Designing a nanobody against an anti-sigma factor antagonist

A surface that mixes oily side chains with charged ones poses a chemical problem: a binder has to cover the nonpolar parts without cutting the polar groups off from both water and a partner. The target here, an anti-sigma factor antagonist from Acidimicrobiales, presents such a surface, mostly on helices, and the binder is a 112-residue nanobody. All the structures and binding effects described are computed, and none is measured in a laboratory.

Target sequence: MSDELSRPALLDVTVDRGATSTTILLAGDLDPATAPTLAAAIDEVVADPTVDALVLDLAGLAFVDSSGLRAFVTAREALADRGTGLVLRNPSPNTRRLLDITGLGEIIAVE

Starting nanobody: EVQLVESGGGLVQAGGSLRLSCVASGILLGNGVLAWYRQPPGNERDWVATIYKDETKYADSVKGRFTVSRDNAKNTLYLQMNSLEPEDTATYYCWDLENNIWGQGTLVTVSS

Predicted structure:
Amino acid sequence: MSDELSRPALLDVTVDRGATSTTILLAGDLDPATAPTLAAAIDEVVADPTVDALVLDLAGLAFVDSSGLRAFVTAREALADRGTGLVLRNPSPNTRRLLDITGLGEIIAVE
Amino acid sequence: EVQLVESGGGLVQAGGSLRLSCVASGILLGNGVLAWYRQPPGNERDWVATIYKDETKYADSVKGRFTVSRDNAKNTLYLQMNSLEPEDTATYYCWDLENNIWGQGTLVTVSS
């Protein structure tokens, strides 16, 4: 129990580049400490003009809070500026519930 | 101190209208994600409406009757509620995603 408090929350970010789409696979916790890691990965994808679509795969995401939701909104905005679509894929039941109760599932595509 | 304060609730007969306000202090609401929720007596808090920049989204149960808007000059989020039904009876809350803060709520009671 106390071991969780003594180490920082971690987010593993894996980028899987396809021919026209890129998938960012997330595992772990998306919170104020780790949101910058996701933001950096998204910035790198946004800088690549060959990417036509971005998928955030949430299957491994154990925790997400308002800072994580804000990261999703920021990503959608950045990609919309260049006409690239954003899809959130495989949200856990808890993550899906959070997207539903914030109304963000109506703003950001969810599969 | 950072606060959201809802107002404008009250008792209204079915078919009536109310306009709720959510005034922010200590922060600027800006163009970020803002939402209205409601908690009917004895039930869970339900999503009502969300505004982000120019985009608005509504729960199916309120589409066509409720309108969410914001006035950044007054740092205020609004919910216009028309054609109210007894099922709209709830405590209404505003929420600011950017700062992850909620208001204290304002009670709306719709009598039949």

Residues are numbered sequentially along each chain, not by an antibody scheme. In the starting model, the nanobody meets the target with its three variable loops, CDR1, CDR2 and CDR3, and with its framework residues Y37 and W47. Each candidate is built on the best design so far, and its substitutions are kept only if predicted binding improves.

The first candidate carries T56L, replacing a CDR2 threonine that has no steady contact with the target. Against the starting design, predicted binding is a tie. The leucine finds no lasting partner either, which probably explains why the added hydrocarbon makes little difference.

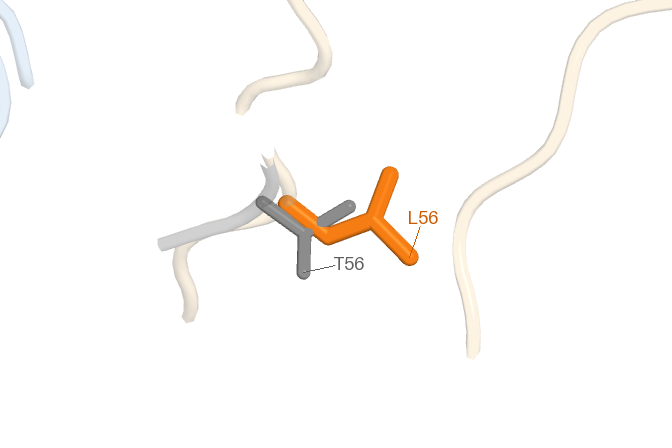
T56L, with the old side chain gray and the new one orange; target residues, blue in close-ups, are too distant to appear here. The close-ups each come from a single predicted structure, whose polar contacts are dashed; the description keeps to bonds found in a majority of the models.

L97I changes a CDR3 leucine that rests against the target's S66 and L69. The prediction is a worse binder. The model cannot place this candidate confidently, so its contacts are unknown. Isoleucine has the same atoms as leucine but branches at the beta carbon, next to the backbone, which suggests that shape matters here as well as oiliness.

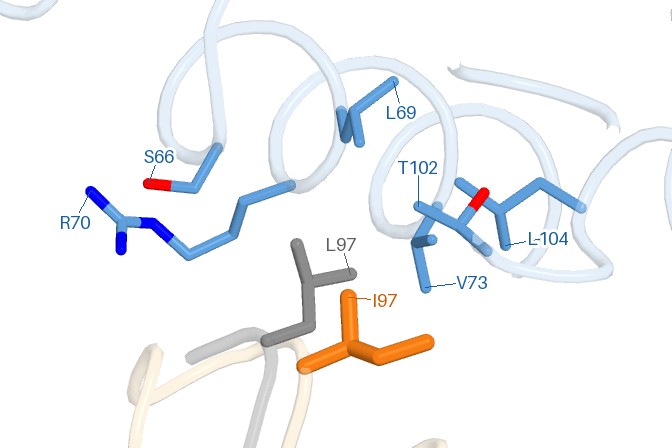
L97I beside target residues S66, L69, R70, V73, T102 and L104.

L97Q puts a polar amide in place of the same leucine, by the target's S66 and L69. For this binder, the substitution is predicted to hinder binding severely. No reliable arrangement of the complex emerges. A likely reason is that glutamine would have to shed water to enter a partly nonpolar spot that offers little in return.

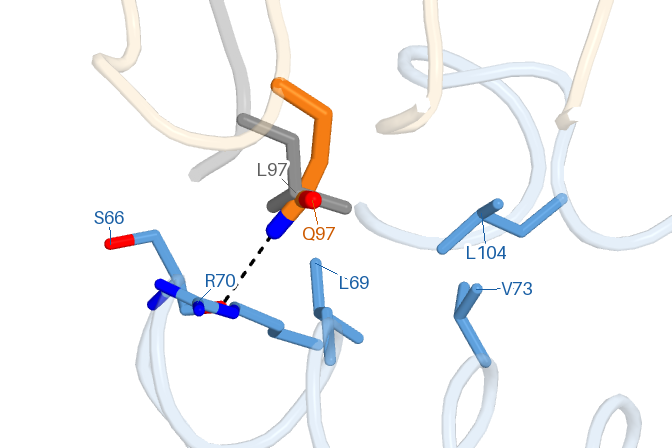
L97Q with target residues S66, L69, R70, V73 and L104.

The next candidate combines Y52R and L97T. In CDR2, Y52 lies against the target's V73 and I107 and hydrogen-bonds to its E77, while the binder's L97 covers target S66 and L69. In the computed comparison, this binder falls far short of the best design so far, and its position on the target is uncertain. Arginine may suit the nonpolar patch poorly, and threonine is short, polar and beta-branched, but the two effects cannot be separated.

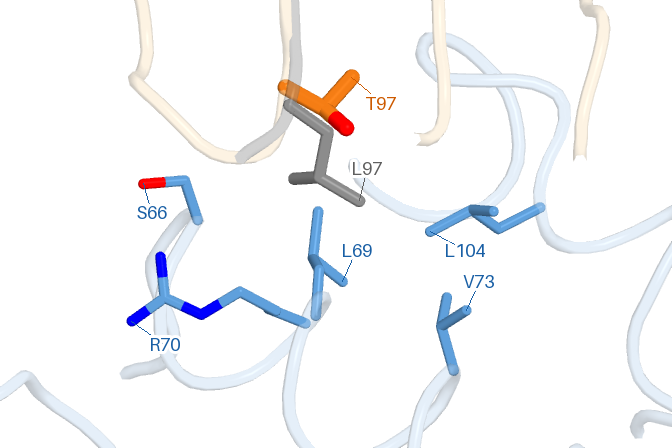
L97T, with the candidate laid onto the earlier design's pose, near target S66, L69, R70, V73 and L104.

L97D brings a negative charge to the place where leucine meets the target's S66 and L69. After this substitution, the nanobody is expected to bind much more loosely. There is no trustworthy bound structure to inspect. Burying a carboxylate is expensive, and the target's nearby R70 apparently does not compensate.

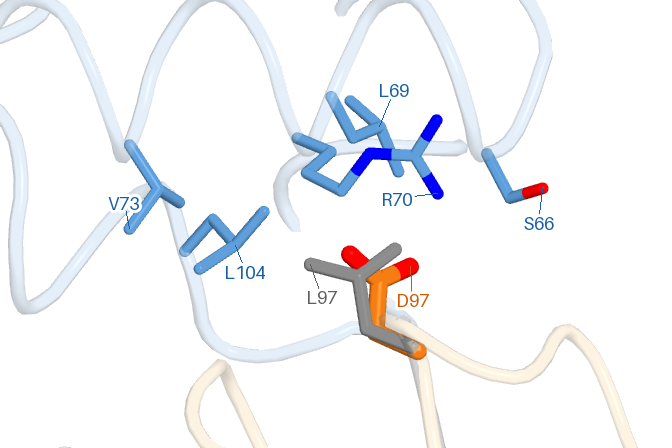
L97D, overlaid on the earlier design's pose, with target S66, L69, R70, V73 and L104.

E55D shortens a CDR2 glutamate that forms a salt bridge with the target's R76. Predicted binding afterward is about unchanged. The aspartate only grazes target R76 and I107, and the salt bridge is gone. That bridge may be worth little, as is common for charge pairs that compete with water.

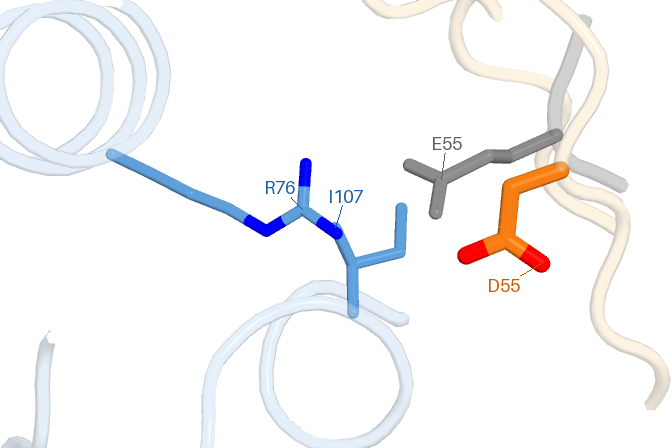
E55D next to target residues R76 and I107.

K53L is now paired with L97I. The CDR2 lysine lies along the target's E77 and forms a salt bridge with it, and the CDR3 leucine touches target S66 and L69. Against this pair, the best design so far has a large predicted advantage. The candidate has no dependable placement. Since L97I alone costs less, removing the lysine seems to add a penalty, perhaps by leaving target E77 without its opposite charge.

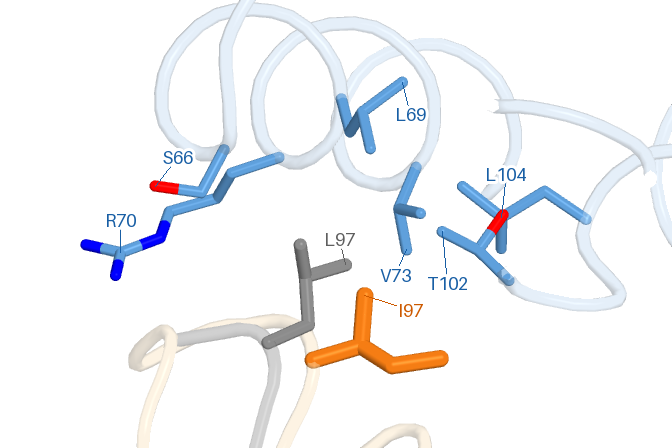
L97I from this pair, among target S66, L69, R70, V73, T102 and L104.

E98I replaces a CDR3 glutamate that engages the target's R70 through packing, a salt bridge and a hydrogen bond from its own backbone. The computed result is a weaker binder. The complex is too uncertain to show why. The lost charge may contribute, or a beta-branched residue may disturb the loop shape that presents the backbone to R70.

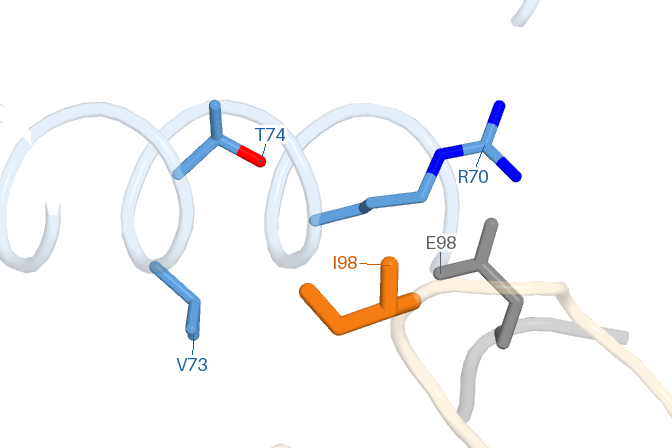
E98I near target residues R70, V73 and T74.

L34N alters a CDR1 leucine that makes no sustained contact with the target. For this binder, the substitution helps predicted binding, and the candidate becomes the best design so far. The asparagine makes no such contact either, so the interface does not explain the gain. An indirect effect is possible, since the neighboring binder residue V33 sits against the target's V73 and L104.

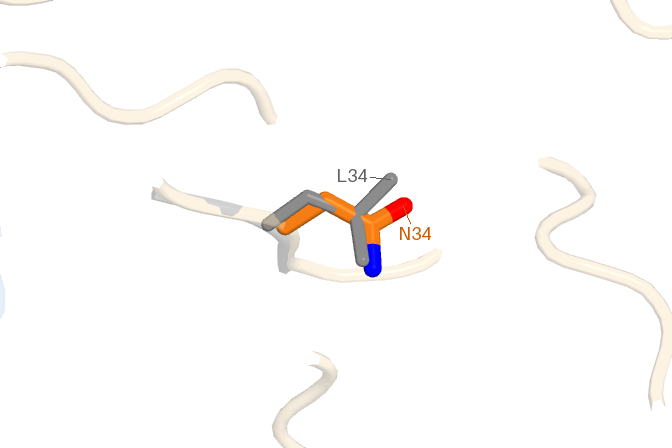
L34N, with no target residue near enough to be drawn.

With N34 in place, K53R exchanges the lysine paired with the target's E77 for another positive residue. In the model, this binder performs like the best design so far. Arginine keeps both the packing and the salt bridge with E77, so it appears to do the same job, and the lysine stays.

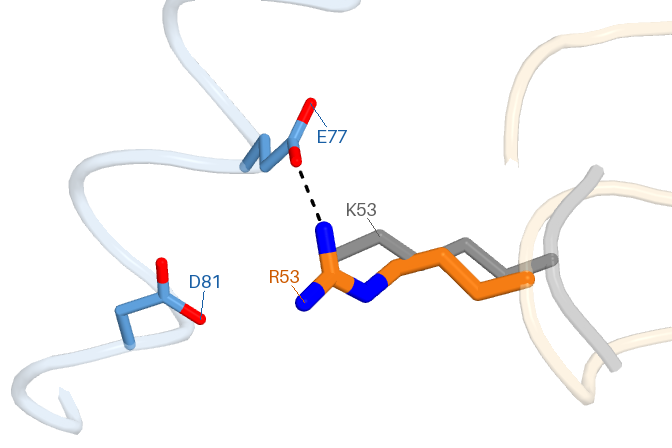
K53R with target residues E77 and D81.

T50N changes a CDR2 threonine that hydrogen-bonds to the backbone of the target's T102. After T50N, the predicted grip is far looser, and the model settles on no convincing complex. Asparagine can also form hydrogen bonds, but its polar atoms sit farther out and point differently. A backbone partner has little freedom to adjust, so threonine's geometry may be what counts.

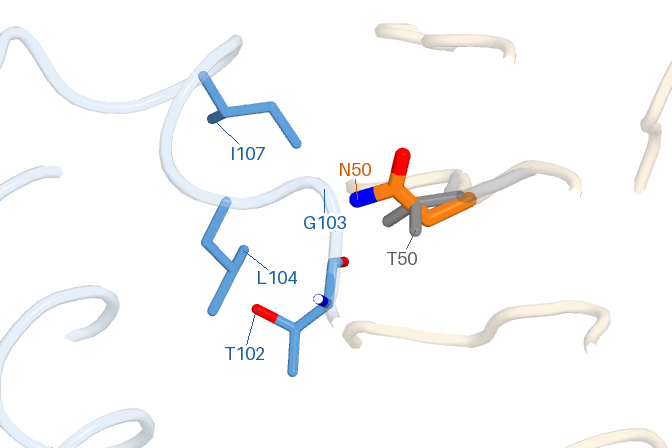
T50N, superimposed on the earlier design's pose, beside target T102, G103, L104 and I107.

E98Y and N100M arrive together in CDR3. In the current design, E98 holds the target's R70 only through a backbone hydrogen bond, and the binder's N100 leans on target S66. Computed binding after the pair is essentially unchanged, and neither is kept. The tyrosine preserves the backbone bond and lies against target R70 and V73, while the methionine reaches target S66, S67 and R70. Broader contact need not mean a better design, although opposing effects could be cancelling.

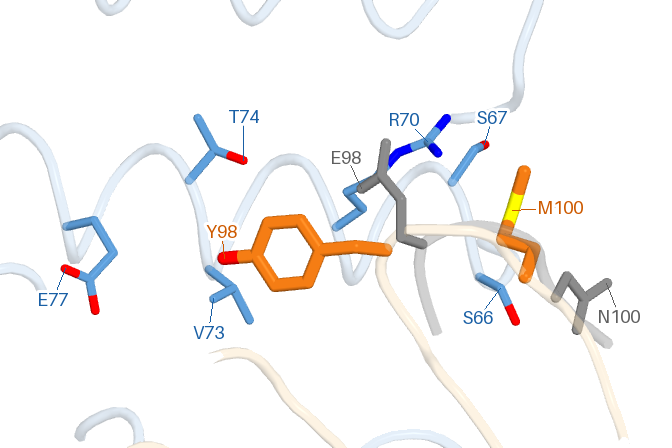
E98Y and N100M with target S66, S67, R70, V73, T74 and E77.

Another candidate joins K53R with N100D, changing the lysine bridged to the target's E77 and the asparagine resting on its S66. Against the best design so far, the predicted advantage goes to the candidate, and both substitutions are carried forward. R53 forms salt bridges with target E77 and D81, and the binder's D100 adds a hydrogen bond to target S66 while staying packed against it. Because K53R alone is a tie, the gain probably comes from N100D or from the two acting together.

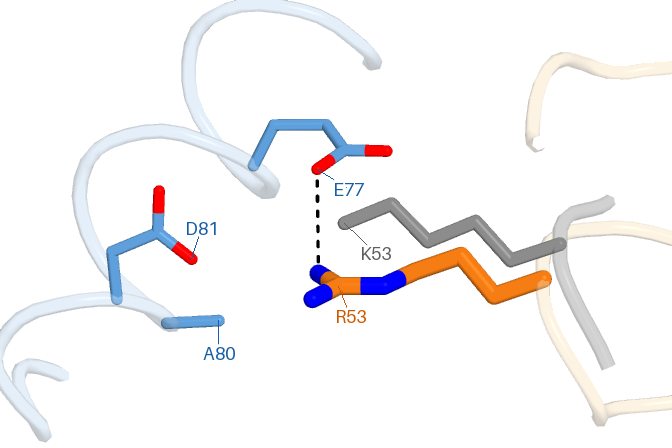
K53R alongside target residues E77, A80 and D81.

E55D is next combined with W95G. The glutamate pairs with the target's R76, and the CDR3 tryptophan presses on target T102. The prediction is a much worse binder, with no well-defined place on the target. E55D alone is neutral in the starting design, so suspicion falls on W95G. Glycine removes the whole ring system, which could leave a cavity and loosen the base of the loop.

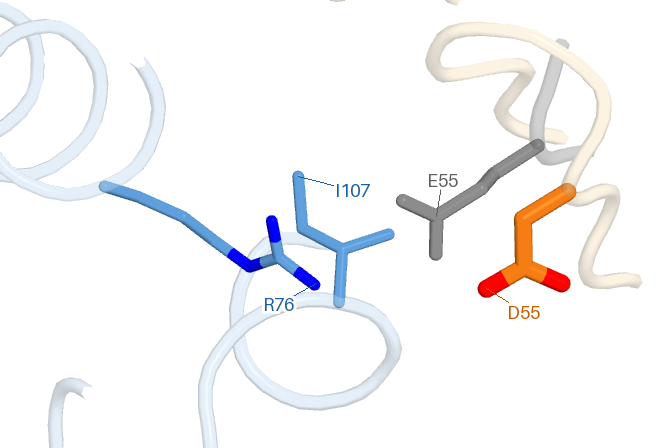
E55D from this pair, near target R76 and I107.

N99Y replaces a CDR3 asparagine with no consistent target contact. In this design, the substitution is computed to help binding, and it is kept. The tyrosine has no steady partner on the target either, so contacts leave the result unexplained. It might favor a useful conformation of the surrounding loop.

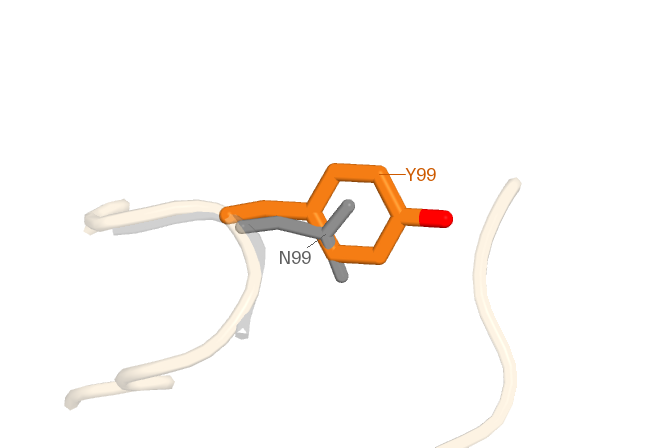
N99Y, with no target residue within drawing range.

E55W and E98W turn two glutamates into tryptophans. The first has a salt bridge to the target's R76, and the second a backbone hydrogen bond to its R70. As modelled, this binder underperforms the best design so far. W55 lies against target R76 and I107, W98 keeps the backbone bond and rests on R70, and the binder's K57 loses its contact with target I107. The rings may crowd their neighbors, or the lost charges may matter together, but neither substitution can be blamed alone.

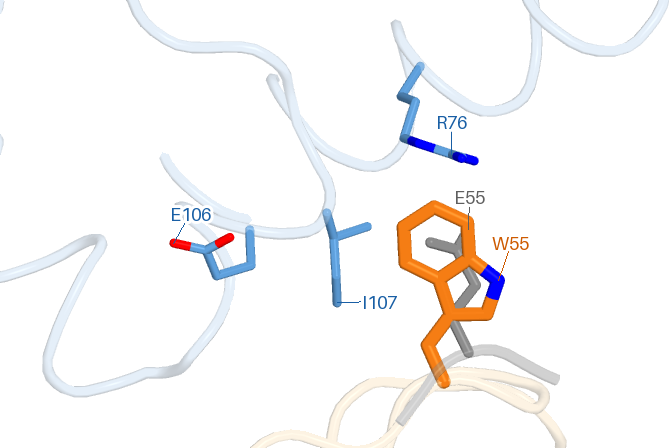
E55W with target residues R76, E106 and I107.

Y52L replaces the CDR2 tyrosine, which at this point touches the target's V73, R76 and I107 and hydrogen-bonds to its E77. After Y52L, the nanobody is expected to bind more tightly, and the substitution is kept. Leucine fits against target V73, E77 and I107. The hydrogen bond is lost, and the binder's E55 now sits close to the like-charged target E77. A compact aliphatic side chain presumably suits the nonpolar patch well enough to outweigh both costs.

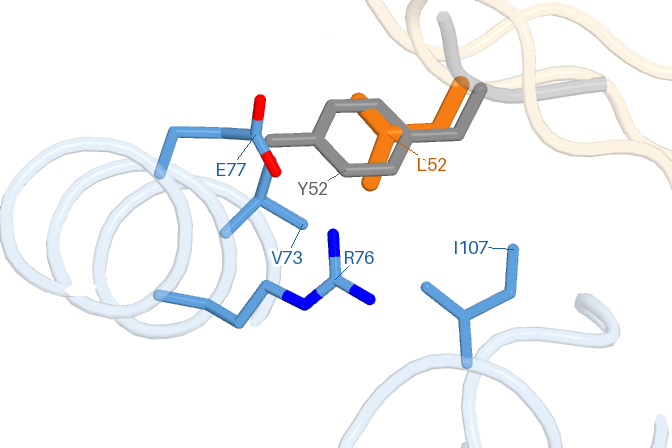
Y52L among target residues V73, R76, E77 and I107.

That candidate is the best design overall. It carries L34N, Y52L, K53R, N99Y and N100D, has a confidently modelled interface, and is predicted to bind far better than the starting nanobody.

Final sequence: EVQLVESGGGLVQAGGSLRLSCVASGILLGNGVNAWYRQPPGNERDWVATILRDETKYADSVKGRFTVSRDNAKNTLYLQMNSLEPEDTATYYCWDLEYDIWGQGTLVTVSS

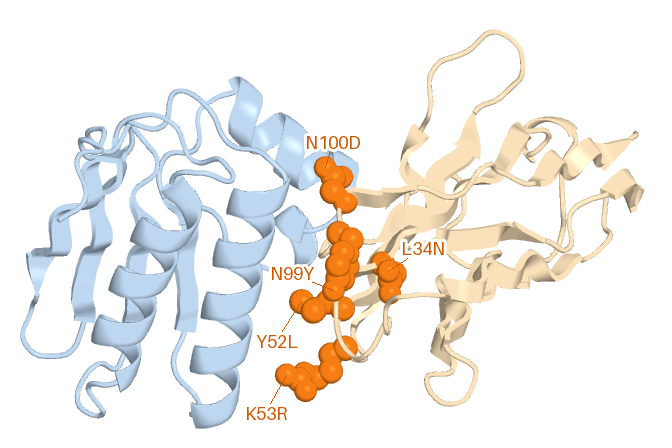
The whole final complex, with the target pale blue, the binder pale orange and the side chains that differ from the start as orange spheres.

For this target, the predictions favor a closely fitted, largely nonpolar center. Binder position 97 wants leucine against the target's S66, L69 and R70, in preference to a beta-branched, polar or acidic residue. The target's stretch from I101 to G103 is held by the binder's Y37, W47, T50 and W95, with Y37 and T50 hydrogen-bonding to its backbone. Threonine is strongly preferred to asparagine at 50, and a large ring probably matters at 95. The binder's V33, Y37 and W47 are never varied, so their importance rests on modelled contacts alone.

Around that center, the predictions favor leucine at binder position 52 against target V73 and I107, a positive residue at 53 facing target E77 and, together with R53, aspartate at 100 to hydrogen-bond with target S66. Binder position 98 supplies a backbone hydrogen bond to target R70, and 55 accepts either acidic residue. The binder's N34 and Y99 are favored without any steady target contact. The computed results argue against isoleucine at 98, against tryptophans at both 55 and 98, and above all against putting a polar or charged side chain in place of L97.